Side-chain changes in a minibinder for citrate lyase acyl carrier protein

The target is bacterial citrate lyase acyl carrier protein: MEIKQHALAGTLESSDVQIMIAPANNGISIDLISDVKKQFGKQIEATVRQVLAAYAIENADVQVIDKGALDLVIKARAIAVVERAIEAKDLNWEVL

The starting binder is: PTNEEILEKVKKKIVKEMKSLGLTEDEVEIMADKVFDAVREIFPQIPKELKEKFMKLLMELYNQ

Backbone model:
Amino acid sequence: MEIKQHALAGTLESSDVQIMIAPANNGISIDLISDVKKQFGKQIEATVRQVLAAYAIENADVQVIDKGALDLVIKARAIAVVERAIEAKDLNWEVL
Amino acid sequence: PTNEEILEKVKKKIVKEMKSLGLTEDEVEIMADKVFDAVREIFPQIPKELKEKFMKLLMELYNQ
């Protein structure tokens, strides 16, 4: 599937994450800003990549601003932003 | 999946994660509130009114 438009999900509030996605043509690029820990940065990126893979997305520019979100919040916001960017009608609840 | 099935799956997952982090009850409430809002973003058919029940059941499970 392809990213068709820019989209945003989430907030910059404490315990939340904001994820922005844009169309791209050179694979998946993830730019992560997180106040918590460099140790958790790989885990956050892996969660976002897992969601992209579930939608068979091969090209995207992604920006993630994490304010201490639980992994499930990161996953939910990633699902929301991808669904908005591909204009999907049905939600893939199994990804959650 | 029903709204109850979604919220039950969510509750079990985040209780496991939060226990591994050793959060205080106040921290659990803050994070669970964000979880409910994030889940409703992708499942808008889940009524806002279920938040209180979700938070109560989640706190009960966290304290087991």
């Amino acid at each position: 599937m392809e990213i068709k438009q820019h989209a945003l999900a989430g907030t910059l509030e404490s315990s939340d994450v904001q994820i922005m996605i844009a169309p791209a043509n050179n694979g998946i690029s993830i730019d992560l800003i997180s106040d918590v820990k460099k140790q958790f940065g790989k885990q956050i990126e892996a969660t976002v990549r897992q969601v992209l893979a579930a939608y068979a997305i091969e090209n995207a520019d992604v920006q993630v601003i994490d304010k201490g979100a639980l992994d499930l919040v990161i996953k939910a916001r990633a699902i929301a932003v991808v669904e908005r960017a591909i204009e999907a009608k049905d939600l893939n609840w199994e990804v959650l | 999946p029903t709204n109850e099935e979604i919220l039950e799956k969510v509750k079990k997952k985040i209780v496991k994660e939060m226990k591994s982090l050793g959060l205080t009850e106040d921290e659990v409430e803050i994070m669970a509130d964000k979880v409910f809002d994030a889940v409703r973003e992708i499942f808008p058919q889940i009524p806002k009114e279920l938040k209180e029940k979700f938070m109560k059941l989640l706190m009960e499970l966290y304290n087991q």

All structures and effects on binding described here come from computation, not from experiment.

1. In the binder's second helix, K34 lies against target E13, S15 and D16, forming a salt bridge with E13. What does K34A do? It is predicted to weaken binding greatly, so the starting design remains the current lead. The binder adopts a different pose, with A34 beside target V73 and R77. Alanine probably lacks the reach and polarity to hold the target's E13–D16 stretch.

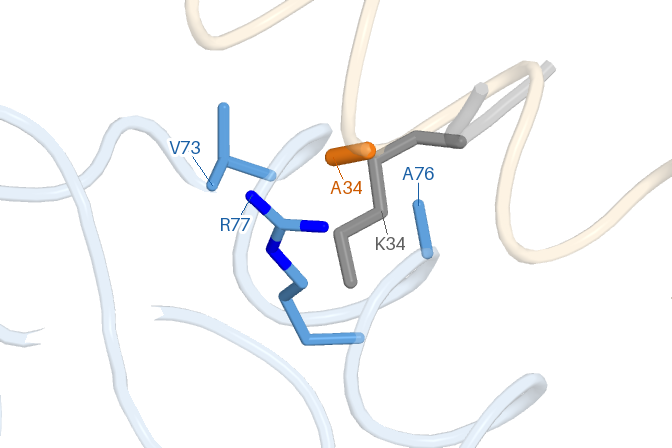
K34A with target V73, A76 and R77, the binders superimposed; close-ups show the old side chain in gray, the new in orange and target residues in blue. In every panel, a dashed line is a polar contact in that particular model; only those that persist from model to model count as bonds in the text.

2. Binder K13, in the first helix, touches target L72, hydrogen-bonds to the backbone of L96 and sits near K75. How does K13M fare? The change is predicted to strengthen binding, and this variant becomes the current lead. M13 keeps the L72 contact but gives up the hydrogen bond. Removing a positive charge near K75 while offering L72 a nonpolar neighbor likely outweighs that loss.

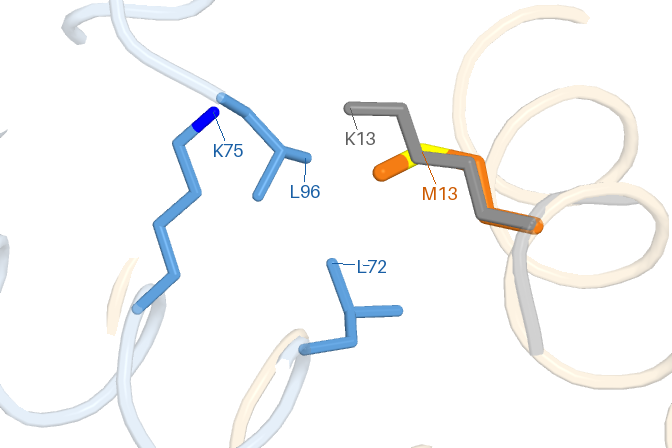
K13M with target L72, K75 and L96.

3. On the binder's second helix, E41 forms salt bridges with target R77 and R84 and rests against A80. What follows from E41Y? Predicted binding weakens sharply, and E41 stays. The variant cannot be placed reliably on the target, so its contacts are unknown. A bulky, neutral ring is presumably a poor substitute for a carboxylate between positively charged arginines.

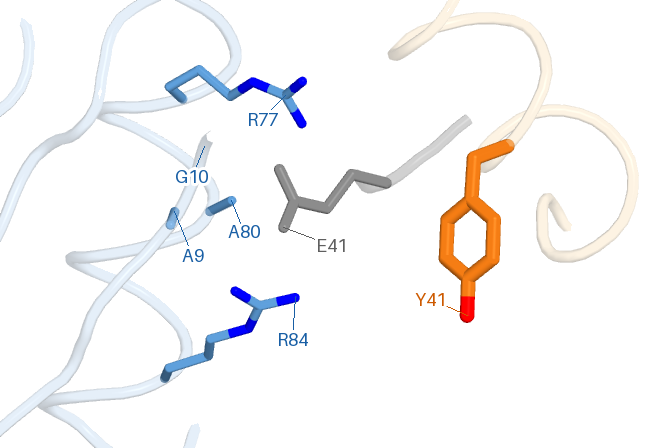
E41Y overlaid on the current lead's pose, with target R77, A80 and R84.

4. M31, also in the binder's second helix, contacts L70 in a target loop. What is the effect of M31N? Binding is predicted to strengthen, and the change joins K13M in the current lead. The shorter, polar asparagine still touches L70 and has no new partner, so the contacts do not explain the gain.

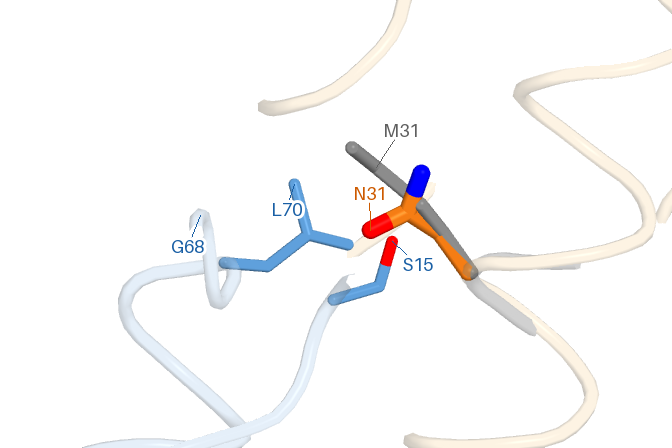
M31N with target S15, G68 and L70.

5. From the binder's first helix, E17 meets target L70 and D71 and hydrogen-bonds to the D71 backbone. What happens when E17K reverses its charge? This is predicted to weaken binding severely and is not kept. The pose shifts, leaving K17 against target L72. Glutamate can accept a hydrogen bond from a backbone NH, whereas lysine cannot, which may matter more than any attraction to the acidic D71.

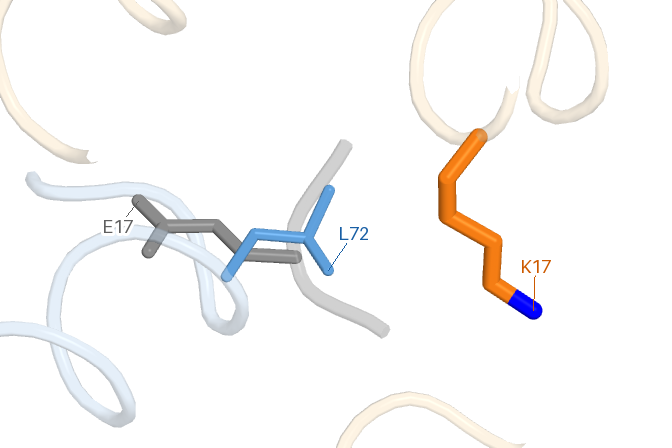
E17K with target L72, the binders superimposed.

6. Binder I42, at the end of the second helix, sits among the target's nonpolar A76, I79, A80 and L96. How does I42N compare? It is predicted to weaken binding, so isoleucine is retained. N42 touches I79 and A80 and hydrogen-bonds to the backbones of A76 and A80. Those bonds probably do not repay the cost of taking an amide out of water and into hydrophobic surroundings.

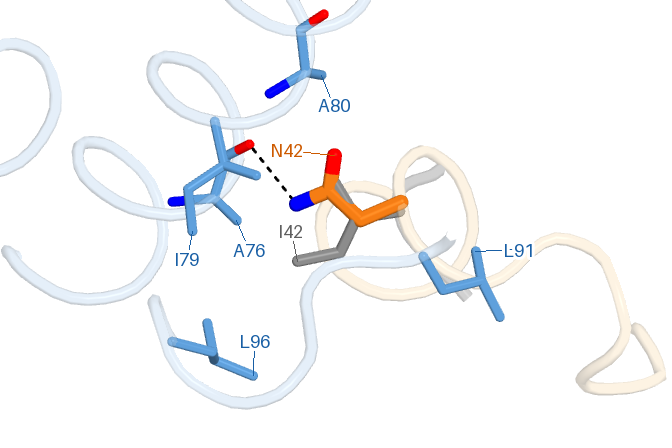
I42N with target A76, I79, A80, L91 and L96.

7. Early in the binder's first helix, I6 leans on target W93. Does shortening it through I6V matter? Predicted binding is essentially unchanged, and the current lead keeps I6. Valine still reaches W93, which suggests that either branched, nonpolar side chain is adequate beside the tryptophan.

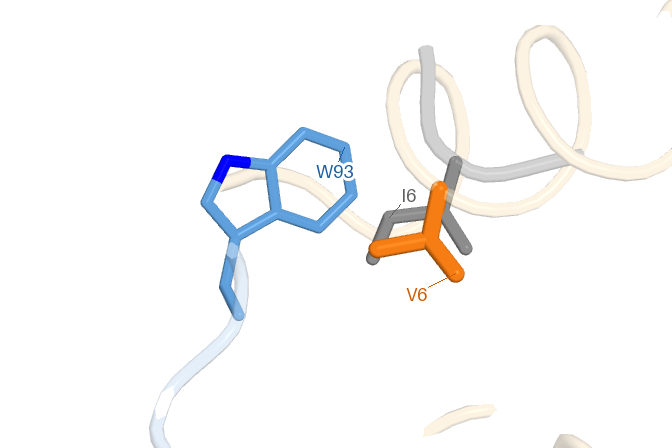
I6V with target W93.

8. I14, in the binder's first helix, contacts target L70 and L72. What comes of trimming it with I14A? The variant is predicted to strengthen binding and becomes the current lead, with K13M and M31N carried along. A14 only grazes L72, but contacts shift elsewhere. Binder V35 now reaches L72, and binder E41 hydrogen-bonds to the backbone of target G10. Meanwhile, binder V10 leaves L72, and binder I42 leaves target A80 and L96. The smaller residue may let the helices settle more favorably against the target.

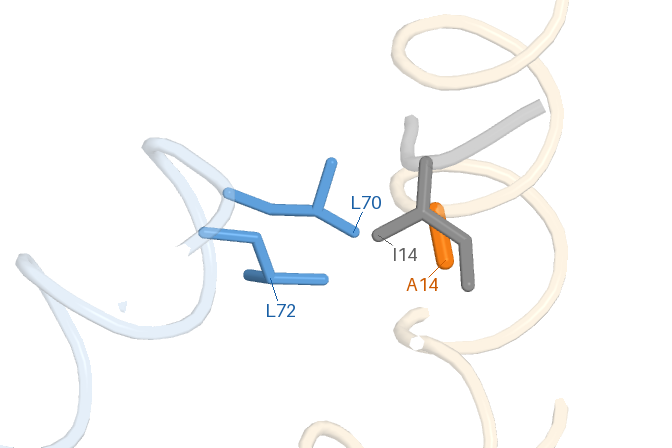
I14A with target L70 and L72.

9. Binder E17 now hydrogen-bonds to the backbones of target D71 and L72 and still touches L70, while lying near D71's negative charge. What does E17K do in this setting? Once more it is predicted to weaken binding greatly, and glutamate stays. K17 touches only L72; binder K34 also loses its close fit against target E13, and binder E41 parts from target A9 and G10. The backbone hydrogen bonds appear to be worth more than relief from the charge repulsion.

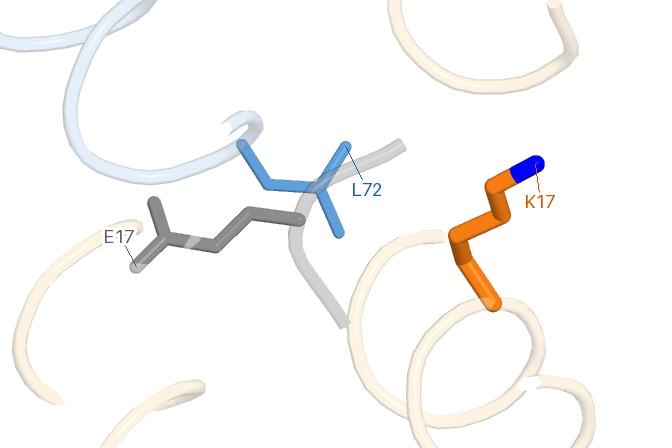
E17K beside target L72, with the old and new binders overlaid.

10. In the binder's second helix, V35 nestles against target L72 and V73. How does binding respond to V35R? It is predicted to weaken drastically, so the change is dropped. No dependable pose emerges. A long, charged arginine probably cannot be accommodated where a compact valine meets nonpolar side chains.

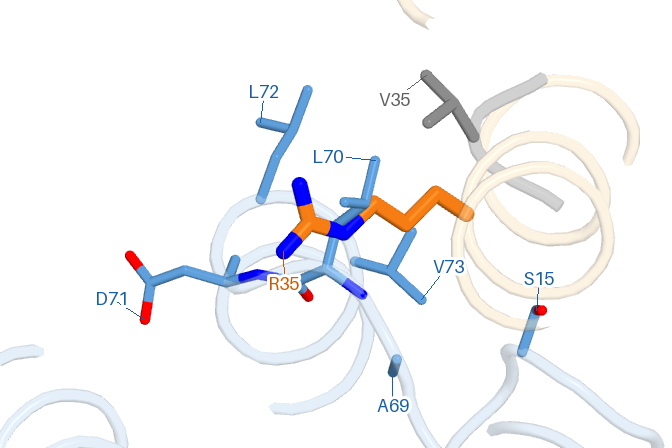
V35R overlaid on the current lead's pose, with target residues including L70, D71, L72 and V73.

11. K9, in the binder's first helix, lies alongside target W93. What is the result of K9D? Predicted binding stays about level, and the current lead is unaltered. D9 scarcely reaches W93, and binder E41 loses its contact with target A9 and its hydrogen bond to G10. These particular interactions therefore seem to contribute little.

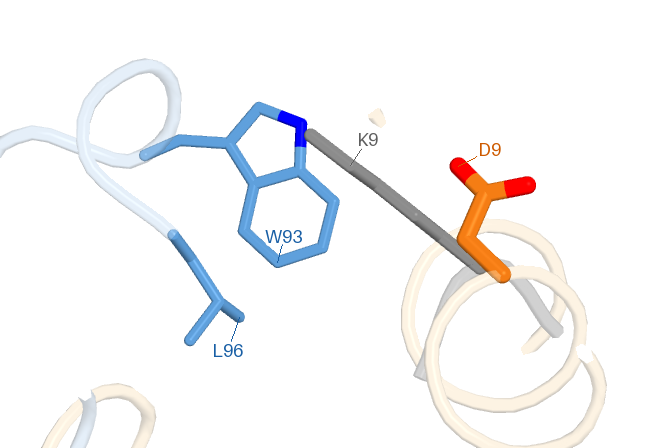
K9D with target W93 and L96.

12. Just past the binder's second helix, the loop residue F43 touches target L91 and W93. What does F43I bring? A large weakening of binding is predicted, and F43 is kept. The binder sits differently, and I43 finds no consistent partner on the target. Hydrophobicity alone seems insufficient here: the reach and flat face of the aromatic ring probably matter.

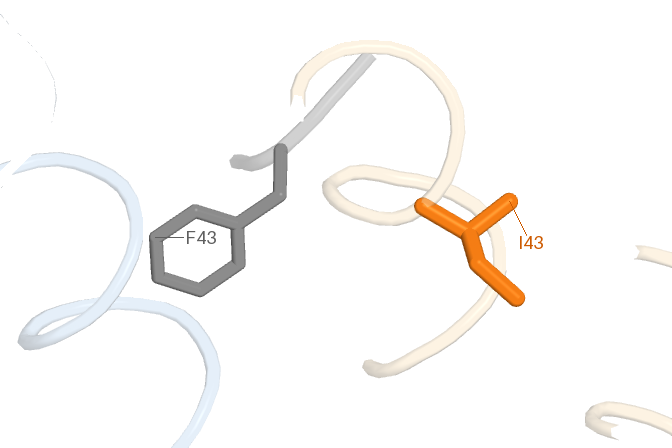
F43I, with the old and new binders superimposed.

13. At the binder's N-terminus, P1 contacts target W93 from a loop. Does P1I make a difference? It is predicted to leave binding much as it was and is not adopted. Isoleucine also touches W93, so the contact apparently does not depend on proline's rigid ring.

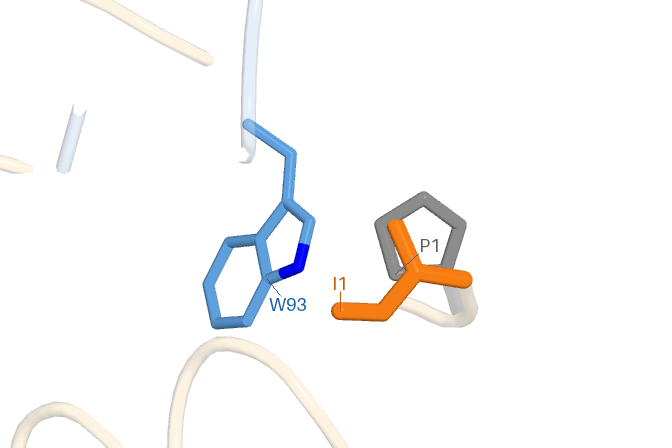
P1I with target W93.

14. Besides its salt bridges to target R77 and R84, binder E41 touches A9 and A80 and hydrogen-bonds to the G10 backbone. How does E41R turn out? The change is predicted to weaken binding severely, and the current lead stands. The variant has no trustworthy placement, plausibly because the target's arginines repel the new one. Taken with E41Y, this points to a need for negative charge at this position.

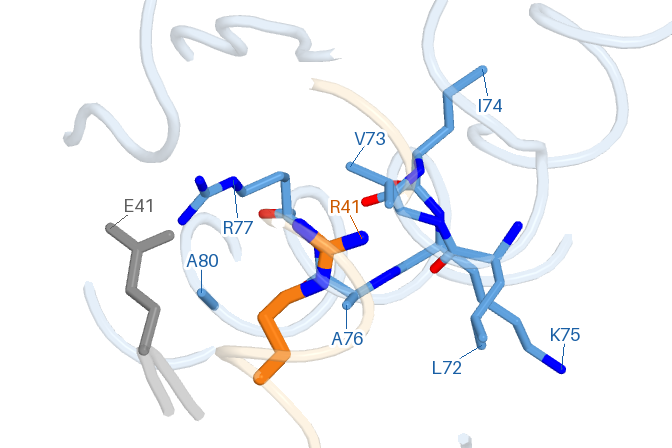
E41R overlaid on the current lead's pose, with target residues including K75, A76, R77 and A80.

15. In the current lead, binder K34 still meets target E13, S15 and D16, with its salt bridge to E13 intact. What does K34A do alongside K13M, I14A and M31N? Binding is again predicted to weaken greatly, so lysine remains. This time no pose can be assigned with confidence. The gains elsewhere apparently cannot replace a hold on this polar stretch.

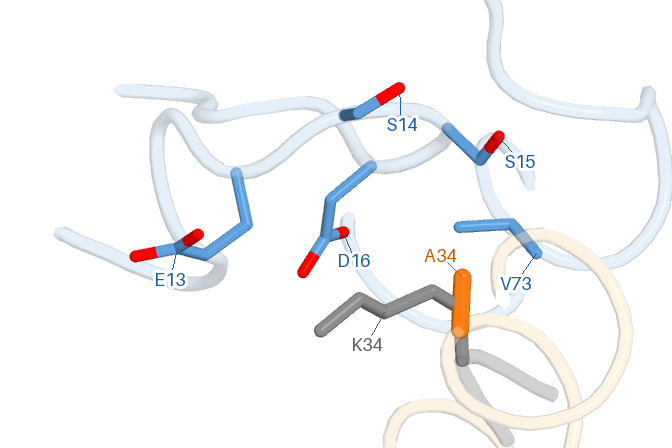
K34A with target E13, S14, S15, D16 and V73.

16. Binder P1 still rests on target W93. What if P1A puts a methyl side chain there? The prediction shows no appreciable effect on binding, and proline stays. Alanine maintains the W93 contact, as isoleucine does, suggesting that the end of the chain tolerates a range of sizes.

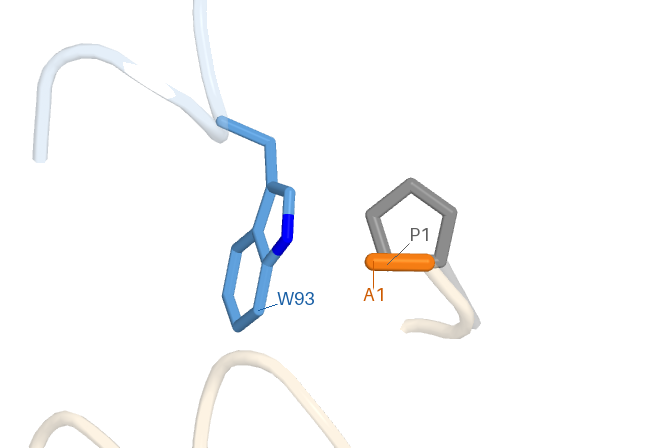
P1A with target W93.

17. Binder K34 pairs with target E13 and lies along S15 and D16. How does K34H compare? Binding is predicted to hold roughly steady, and the current lead keeps K34. Histidine touches the same residues and, in place of the salt bridge, hydrogen-bonds to the backbone of target S14. Set beside K34A, this suggests that the position needs reach and a polar interaction, though not necessarily a salt bridge.

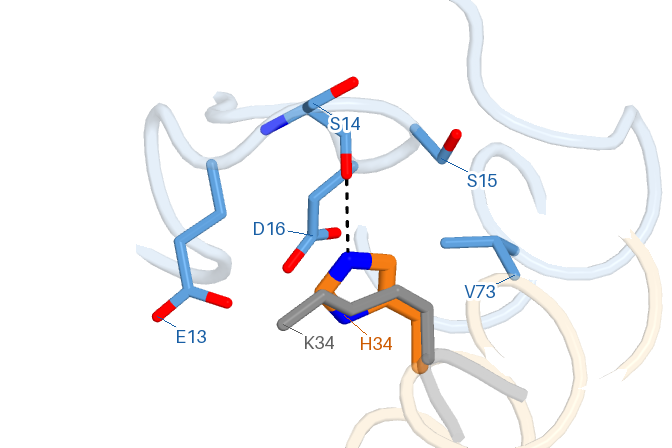
K34H with target E13, S14, S15, D16 and V73.

18. Binder I42 now contacts A76 and I79 on a target helix. What happens with the larger side chain of I42Y? It is predicted to weaken binding and is set aside. Y42 touches target I79, E83, L91 and L96 and hydrogen-bonds to the N92 and W93 backbones, while binder E41 fits more closely against target R77. The wider contacts do not account for the decline, though the A76 contact is lost. A large ring with a polar tip may suit this site less well than an aliphatic group.

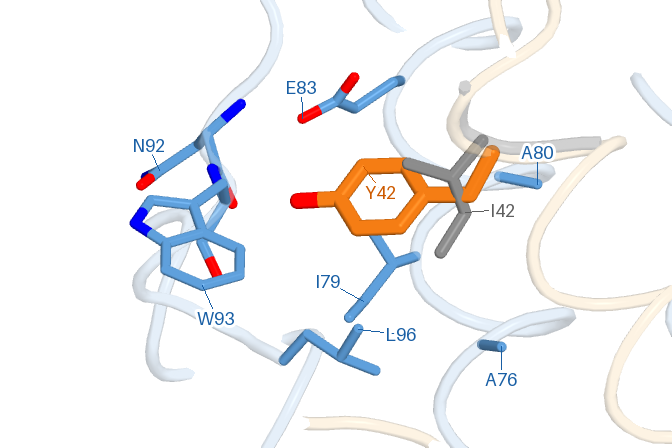
I42Y with target residues including A76, I79, E83, N92 and W93.

19. With binder I42 against target A76 and I79, what does moving its branch point through I42L do? Predicted binding is about the same, so I42 stays. Leucine keeps those contacts and adds target A80, L91 and L96, and binder E41 again lies closer against target R77. A medium-sized aliphatic residue seems sufficient, with the extra contacts bringing no clear benefit.

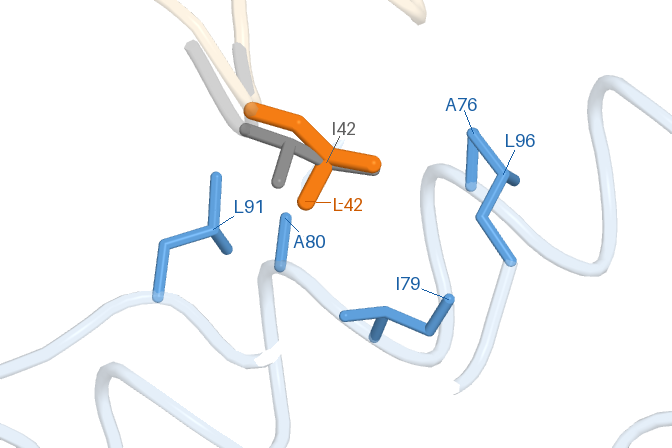
I42L with target A76, I79, A80, L91 and L96.

The best design overall carries K13M, I14A and M31N. Its interface is modelled with confidence, and it is predicted to bind far more strongly than the starting binder.

Its sequence is: PTNEEILEKVKKMAVKEMKSLGLTEDEVEINADKVFDAVREIFPQIPKELKEKFMKLLMELYNQ

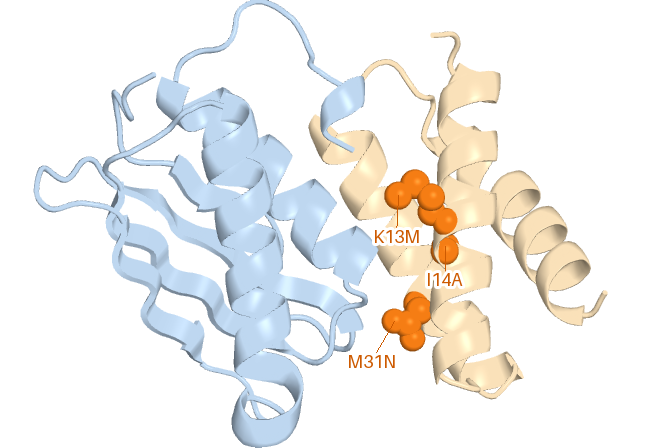
The whole final complex, with the target in pale blue, the binder in pale orange and the side chains that differ from the start as orange spheres.

Against this target, the predictions favor polar anchors around a nonpolar center. On the binder, E17 accepts hydrogen bonds from the target's D71 and L72 backbone, E41 pairs with target R77 and R84, and lysine or histidine at position 34 engages the target's E13–D16 stretch. The favored nonpolar residues are a compact valine at binder position 35 against target L72 and V73, isoleucine or leucine at 42 against target A76 and I79, and an aromatic phenylalanine at 43 against target L91 and W93.

Near target L70 and L72, the predictions prefer uncharged methionine at binder position 13, small alanine at 14 and, for unclear reasons, asparagine at 31. Binder positions 1, 6 and 9, around target W93, tolerate the changes tried. The changes to avoid, all predicted to weaken binding, are a positive charge at 17, 35 or 41, tyrosine at 41, alanine at 34, asparagine or tyrosine at 42, and loss of the ring at 43.